Side-chain changes in a nanobody against interleukin-27 subunit beta-like

The nanobody covered a largely nonpolar surface of the target, a mammalian interleukin-27 subunit beta-like protein, made up of neighboring strands and their proline-containing loops. All structures and binding effects described here were computed, and none was measured.

Target sequence: PPAAPALPRVRCRAPRYPVAVDCSWTLPSALSTTRPVAFIATYRLGMAAHEESRPCLQPTPEATSCSIEDIRMFSLAPYVLNVTAVHPWGASSSFLPFKAENI

Starting nanobody: QVKLQESGGGLVQPGESLTLSCAVSVRVLSVLIMGWYRQAPGKQREMVASITFFGIKLYLDSVKGRFTVSRDNTKNTVKLQMNSLKPEDTAIYYCNALLFEGYGPRRYWGQGTQVTVSS

In silico complex, binder last:
Amino acid sequence: PPAAPALPRVRCRAPRYPVAVDCSWTLPSALSTTRPVAFIATYRLGMAAHEESRPCLQPTPEATSCSIEDIRMFSLAPYVLNVTAVHPWGASSSFLPFKAENI
Amino acid sequence: QVKLQESGGGLVQPGESLTLSCAVSVRVLSVLIMGWYRQAPGKQREMVASITFFGIKLYLDSVKGRFTVSRDNTKNTVKLQMNSLKPEDTAIYYCNALLFEGYGPRRYWGQGTQVTVSS
Repeated sequence: PPAAPALPRVRCRAPRYPVAVDCSWTLPSALSTTRPVAFIATYRLGMAAHEESRPCLQPTPEATSCSIEDIRMFSLAPYVLNVTAVHPWGASSSFLPFKAENI
Repeated sequence: QVKLQESGGGLVQPGESLTLSCAVSVRVLSVLIMGWYRQAPGKQREMVASITFFGIKLYLDSVKGRFTVSRDNTKNTVKLQMNSLKPEDTAIYYCNALLFEGYGPRRYWGQGTQVTVSS
């Protein structure tokens, strides 16, 4: 049986806060190099389950980066980015909370 | 509540075809992977075919070229076209869906549909 999918290692930066947050990720292991992998990147503002997730803008589903462009200044709640790697036999998700002014 | 409902199983002769269908009852489109597993008596359940939201497919080696998986993302329906059926394909076939929920991916199973290929 195929191995479980590796978790994406995610990082985000905001070099010109509050214009945008740029996030990128890698998959540890060469296991994903032999078959296409697609990603779904989303974010929400705050930890509450009822908050709607919004897309983190990816140029293509295979891209390993995305951008959040509508940053709320001085938000008390953290952003939570989710990146899900999707393989035919499984998926894995990473969650990264951050405050845009701290990155 | 997430429910998976399979249909399309039955009794056929070798060389014939069947189409299995499964609908996932969910209102929010978050179905990452849909697919089909099978289990024959005394054997372990095995993946037969899988298809991601983006259309990437995987097949069990023994069914490649004979089976085709497809999905309709609007209806959250997955189908398995089974051609050139052989007695060794006899099994209970289970629909499977991997959904993204607030805490990450979660896997759901149907109750199964019997496919019998008489020798």

Numbering runs sequentially along each chain, without an antibody numbering scheme. The binder's CDR1 lay against target Val86, CDR2 gathered around target Pro88, and CDR3 followed the strand from target Gly90 to Phe95. Binder Ser50 and Arg107 hydrogen-bonded to the backbones of target Pro88 and Trp89, respectively. Every substitution was in the binder, and each round was compared with the parent sequence, meaning the best design up to then.

Round 1 tried Thr52Arg/Phe100Tyr/Gly104Val. Thr52 had rested on target Val86, His87 and Pro88, Phe100 on target Asn82 and Phe95, and Gly104 had grazed target Ser93 and Phe95. Predicted binding was greatly reduced, with no reliable bound structure. A long, charged arginine may have fitted poorly in threonine's place, though any of the three could have been responsible.

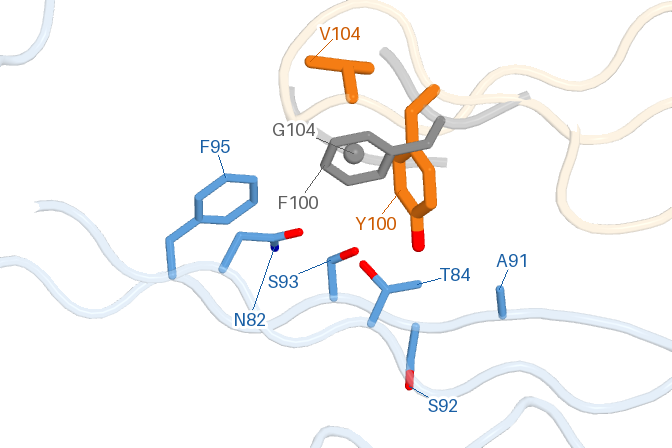
Phe100Tyr and Gly104Val are overlaid on the parent's pose near target Asn82, Ser93 and Phe95, with old side chains gray, new ones orange and target residues blue. These views use one predicted model apiece and draw its polar contacts as dashes; the text counts only contacts that most of the models share.

Round 2 made Leu58Asn/Tyr103Phe. Leu58 had packed against target Pro88 and Trp89, while Tyr103 had only brushed target Phe95. The variant came out far behind in the prediction and could not be placed with confidence. A polar amide beside two rings might have been costly, but the lost tyrosine hydroxyl was not tested separately.

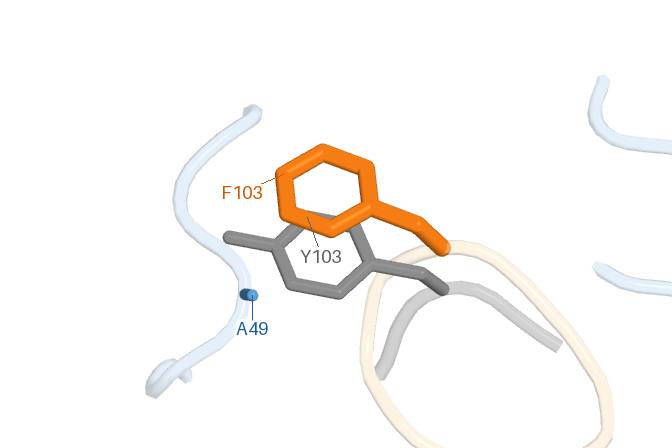
Tyr103Phe is shown with target Ala49.

Round 3 combined Leu32Phe/Phe54Tyr/Leu98Gly. Leu32 had touched target Val86, Phe54 target Ala38 and Pro61, and Leu98 target Gly90 and Ala91. This design was predicted to bind much worse. Without a dependable pose, added bulk at 32 and 54 could not be distinguished from lost packing at 98.

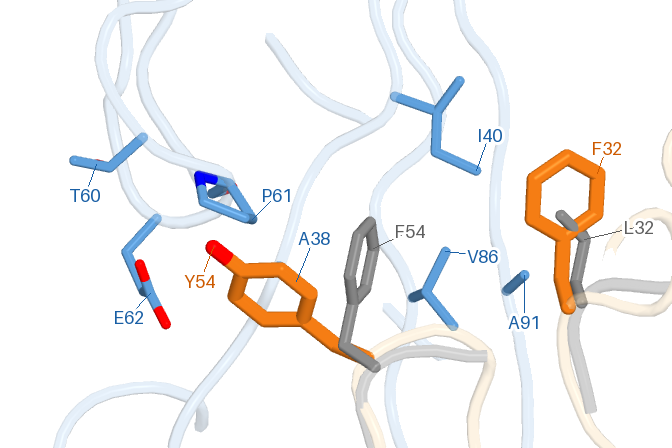
Phe54Tyr and Leu32Phe are overlaid on the parent's pose near target Ala38, Pro61 and Val86.

Round 4 paired Thr52Ile/Gly104Val, changing the threonine on target Val86 to Pro88 and the glycine near target Ser93. Predicted binding fell sharply, and the pose was uncertain. Isoleucine kept threonine's branching but lacked its hydroxyl, while valine, as in round 1, may have restricted a loop that needed flexibility.

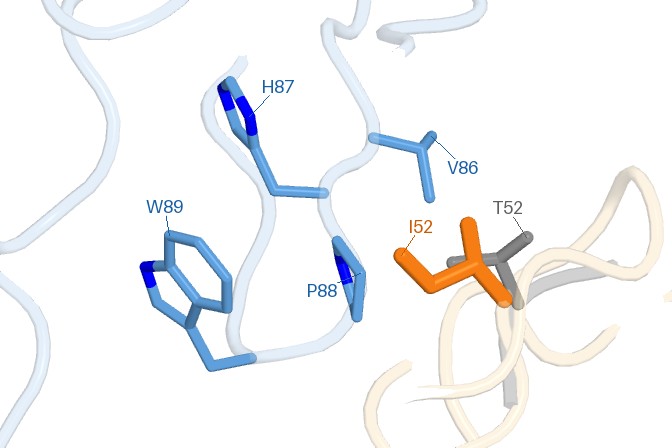
Thr52Ile is overlaid on the parent's pose beside target Val86, His87 and Pro88.

Round 5 tested Thr52Ser/Phe54Tyr, at the contacts with target Val86 to Pro88 and with target Ala38 and Pro61, respectively. It finished far behind in the prediction, with no convincing complex. Removing one methyl group and adding one hydroxyl had been enough, suggesting a closely fitted CDR2.

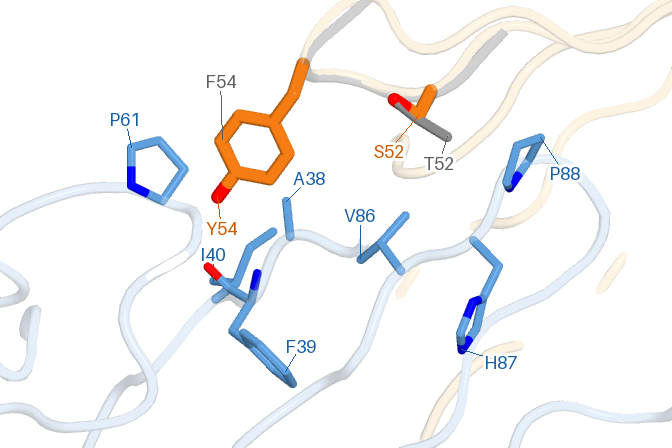
Phe54Tyr and Thr52Ser are overlaid on the parent's pose near target Ala38, Pro61 and Pro88.

Round 6 introduced Leu32Gln/Pro105Trp, where the old residues had lain on target Val86 and Ala91, respectively. Predicted binding was heavily reduced, and no trustworthy pose emerged. Glutamine may have suited the nonpolar valine poorly, or tryptophan may have been too large.

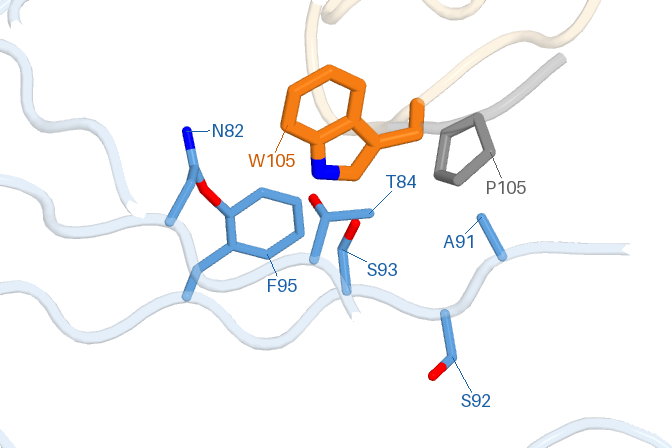
Pro105Trp is shown along target Ala91, Ser92 and Ser93.

Round 7 used Leu32Phe/Phe54Leu/Leu98Phe, replacing the partners of target Val86, of Ala38 and Pro61, and of Gly90 and Ala91. The variant was predicted to bind far worse and had no well-defined placement. All three positions stayed hydrophobic, so shape was the likelier problem. Leu32Phe, shared with round 3, was one suspect.

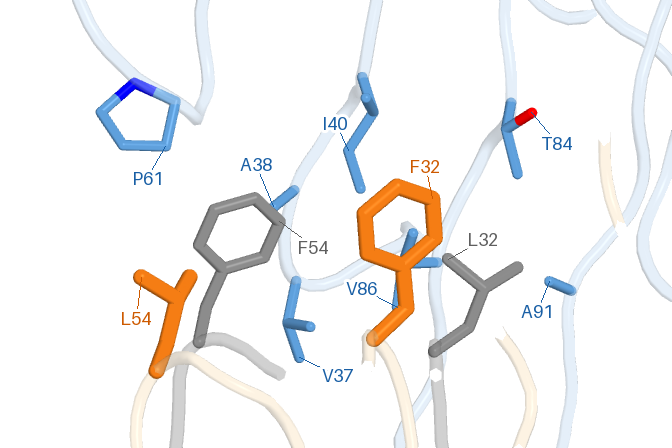
Phe54Leu and Leu32Phe are shown with target Ala38, Pro61 and Val86.

Round 8 made Ser30Arg/Phe100Leu. Ser30 had no lasting target contact, and Phe100 had leaned on target Asn82 and Phe95. Predicted binding was improved, and this became the parent sequence. Leu100 packed against target Thr84, Arg30 found no steady partner, and binder Arg107 lost its hydrogen bond. Leucine may have fitted the strand surface better than a rigid ring, although its effect was not isolated.

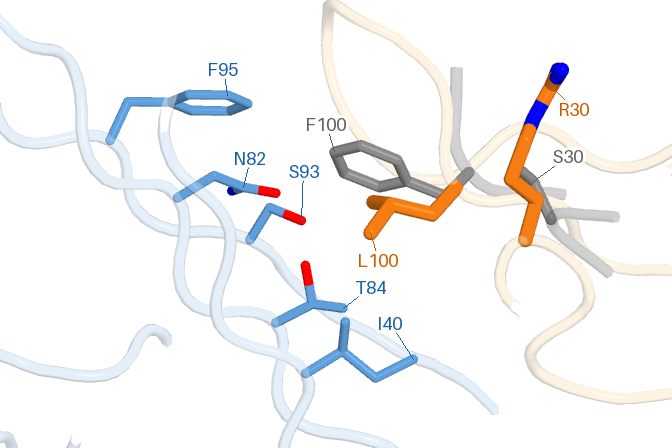
Phe100Leu and Ser30Arg are shown with target Ile40, Asn82, Thr84 and Phe95.

Round 9 tried Leu98Met/Gly104Glu. Leu98 had covered target Gly90 and Ala91, and Gly104 had skimmed target Ser93 and Phe95. Predicted binding was essentially unchanged, so the parent stayed. Met98 kept leucine's contacts, as suited a similarly sized nonpolar residue, and Glu104 made no steady ones. Glycine was therefore apparently not essential at 104.

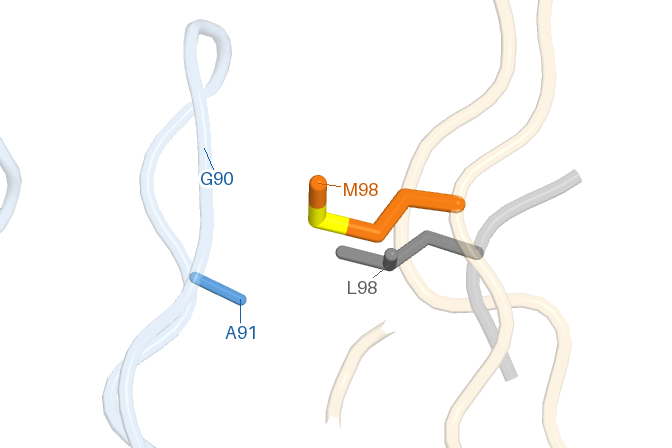
Leu98Met is shown beside target Gly90 and Ala91.

Round 10 combined Leu58Gly/Tyr103Gly/Pro105Leu. Leu58 had sat on target Pro88 and Trp89, Tyr103 by then on target Ala49, and Pro105 on target Ala91. The variant came out ahead in the prediction and became the parent sequence. Both glycines kept only faint contact, while Leu105 stretched along target Ala91, Ser92 and Ser93. Binder Met47, in the framework, gained contact with target Trp89, perhaps because removing the side chain at 58 let the tryptophan approach.

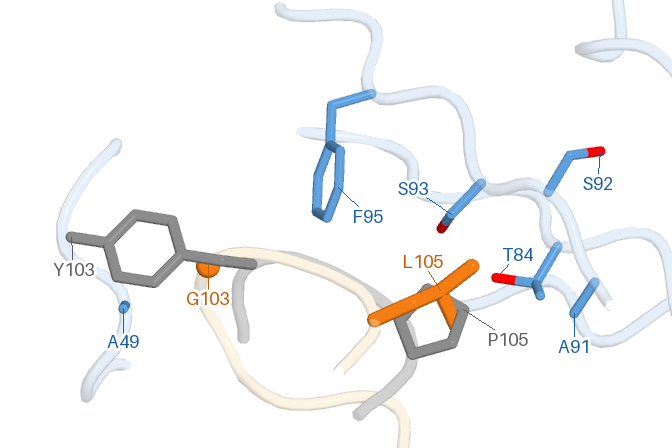
Pro105Leu and Tyr103Gly are shown with target Ala49, Ala91, Ser92 and Ser93.

Round 11 tested Arg30Trp/Leu98Met/Leu105Ser. In this parent, Arg30 had reached target Ile40, Leu98 Ala91, and Leu105 Ala91 through Ser93. The prediction was about level, and the parent was kept. Trp30 and Met98 preserved their contacts, Ser105 made little, and binder Arg107 regained its bond to the target Trp89 backbone. Either leucine at 105 mattered little or other changes offset its loss.

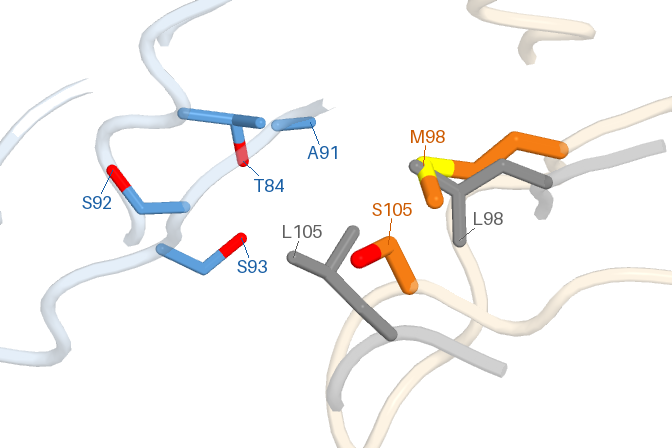
Leu105Ser and Leu98Met are shown with target Ala91, Ser92 and Ser93.

Round 12 paired Leu32His/Thr52Phe. Both old residues had pressed on target Val86, and Thr52 also on His87 and Pro88. Predicted binding dropped steeply, leaving no credible pose. Two rings may have overcrowded the valine.

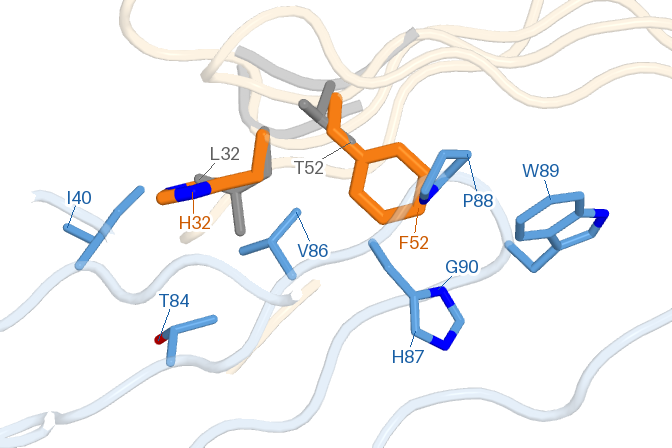
Thr52Phe and Leu32His are overlaid on the parent's pose around target Val86, His87 and Pro88.

Round 13 made Gly58Ser/Arg107Lys. Gly58 had lightly touched target Pro88 and Trp89, and Arg107 target Trp89 and Gly90. The design was predicted to bind worse. Ser58 packed against both rings, while Lys107 had no steady contact. As with asparagine in round 2, a polar group at 58 may have been unwelcome, though losing arginine could also have mattered.

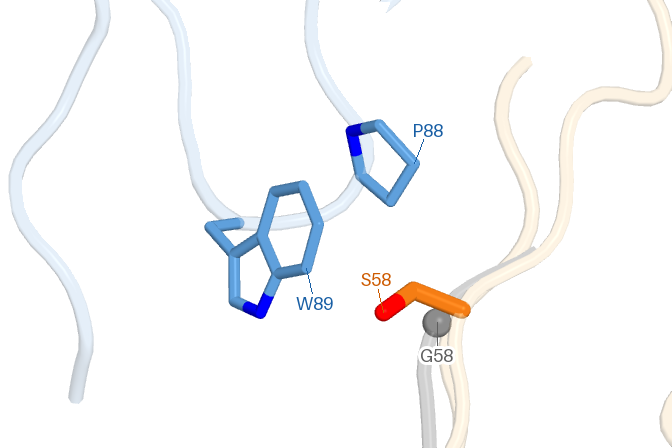
Gly58Ser is shown beside target Pro88 and Trp89.

Round 14 introduced Leu98Arg/Leu100Asn. Leu98 had rested on target Ala91, and Leu100 had been in slight contact with target Asn82, Thr84 and Ser93. It came out behind in the prediction. Asn100 hydrogen-bonded to target Asn82 and Thr84, but Arg98 scarcely reached Ala91. The new bonds, which had to compete with water, probably did not repay the lost nonpolar packing.

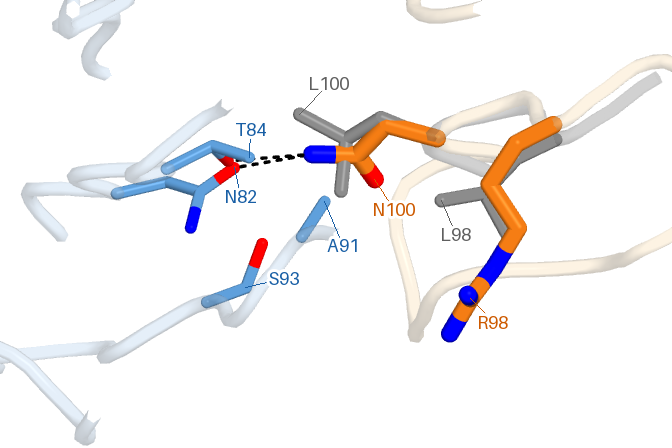
Leu100Asn and Leu98Arg are shown with target Asn82, Thr84 and Ala91.

Round 15 tried Ile33Ser/Leu100Met. Ile33 had packed on target Val86 and Gly90, and Leu100 had lain loosely near target Asn82, Thr84 and Ser93. Predicted binding was greatly reduced. Met100 packed against target Thr84, whereas Ser33 lost steady contact, making the missing isoleucine the likelier cause.

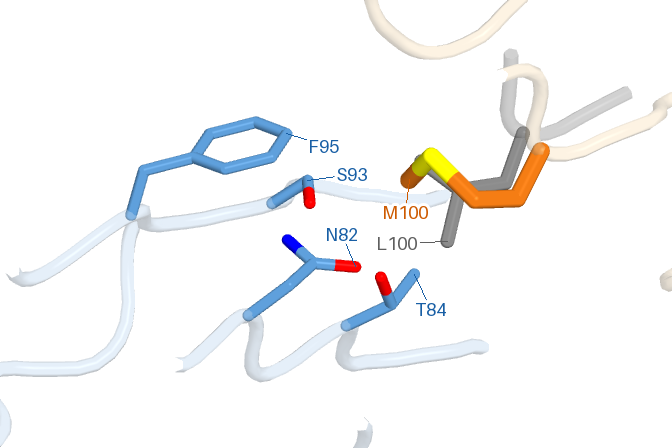
Leu100Met is shown with target Asn82, Thr84, Ser93 and Phe95.

Round 16 used Ile33Tyr/Leu105Asn, replacing the contacts with target Val86 and Gly90 and with target Ala91 through Ser93, respectively. The variant was predicted to bind much worse, and its position was unresolved. Since polar serine had been tolerated at 105, an oversized tyrosine at 33 seemed the more plausible explanation.

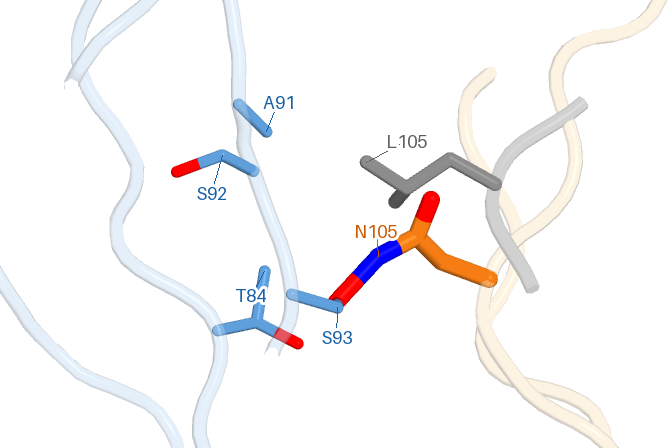
Leu105Asn is shown with target Ala91, Ser92 and Ser93.

Round 17 combined Phe54Asp/Gly102Asn/Leu105Phe. Phe54 had covered target Ala38, Ile40 and Pro61, Gly102 had brushed target Arg44, Ala49 and Phe95, and Leu105 had followed target Ala91 through Ser93. Predicted binding was reduced. Asn102 hydrogen-bonded to target Ser53 and the Glu51 backbone, and Phe105 kept leucine's contacts, but binder Leu98 lost target Ala91. Asp54 still touched target Pro61 yet sat near Glu62, where repulsion between like charges may have outweighed the gains.

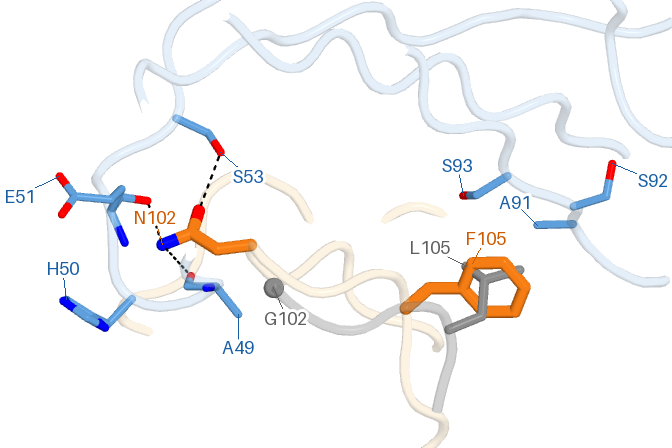
Gly102Asn and Leu105Phe are shown with target Glu51, Ser53 and Ala91 through Ser93.

Round 18 made Phe54Ala/Leu105Pro, removing the ring from target Ala38, Ile40 and Pro61 and the leucine from target Ala91 through Ser93. The variant came out ahead in the prediction and was kept. Ala54 made only light contact, and the restored Pro105 packed on target Ala91. Binder Phe53 gained target Ala38 and Ile40, and binder Leu32 gained Ile40, as both had with Asp54. A small, neutral residue may have allowed this repacking without the charge penalty, although proline could also have helped by stiffening CDR3.

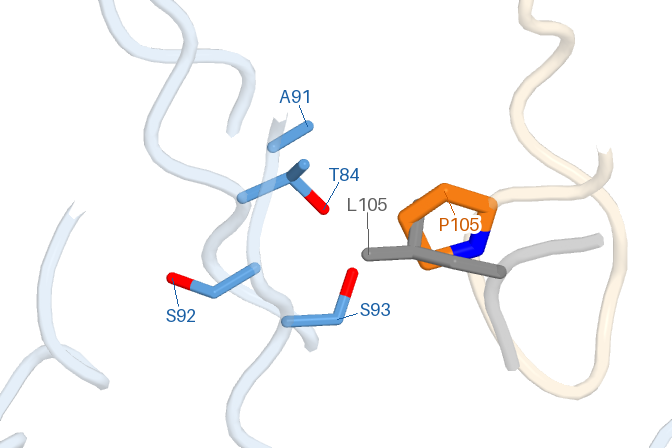
Leu105Pro is shown with target Thr84, Ala91, Ser92 and Ser93.

The round 18 design was the best overall. It carried Ser30Arg/Phe54Ala/Leu58Gly/Phe100Leu/Tyr103Gly, had a confidently modelled interface, and was predicted to bind far better than the starting nanobody.

Final nanobody: QVKLQESGGGLVQPGESLTLSCAVSVRVLRVLIMGWYRQAPGKQREMVASITFAGIKGYLDSVKGRFTVSRDNTKNTVKLQMNSLKPEDTAIYYCNALLLEGGGPRRYWGQGTQVTVSS

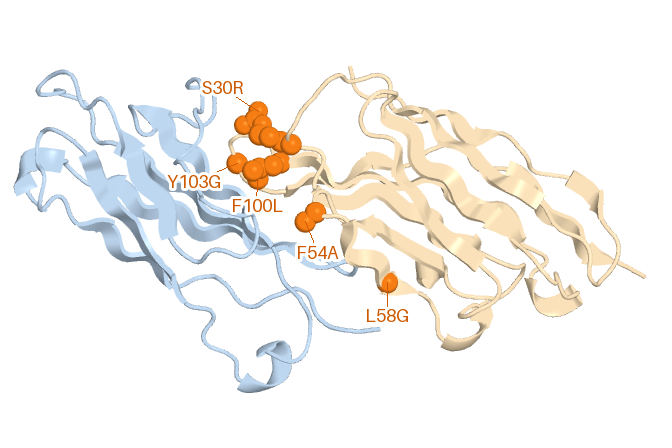
The whole final complex is shown with the target pale blue, the binder pale orange and side chains that differ from the start as orange spheres.

On this target, the predictions favored closely fitted, mostly nonpolar packing around Val86 and Pro88. Binder Leu32, Ile33 and Thr52 met target Val86, and every variant that changed one of them fell far behind, though always alongside other substitutions. Binder Phe53 spread over target Ala38 to Ile40, Pro61 and Val86, Ile56 met target Pro36 and Pro88, and Met47 met target Trp89. Hydrogen bonds ran from binder Ser50 to the target Pro88 backbone and from the binder Gly102 backbone to target Arg44.

Around that core, the predictions favored alanine at binder position 54, glycine at 58 and 103, leucine or methionine at 98 against target Ala91, and leucine at 100 against target Thr84. Proline served at 105, although that position and 30 accepted some variety. The changes to avoid, as far as these combined substitutions showed, were rings or new polar side chains at 32, 33 and 52, polar groups at 58, an acid near target Glu62, and trading nonpolar packing for extra hydrogen bonds.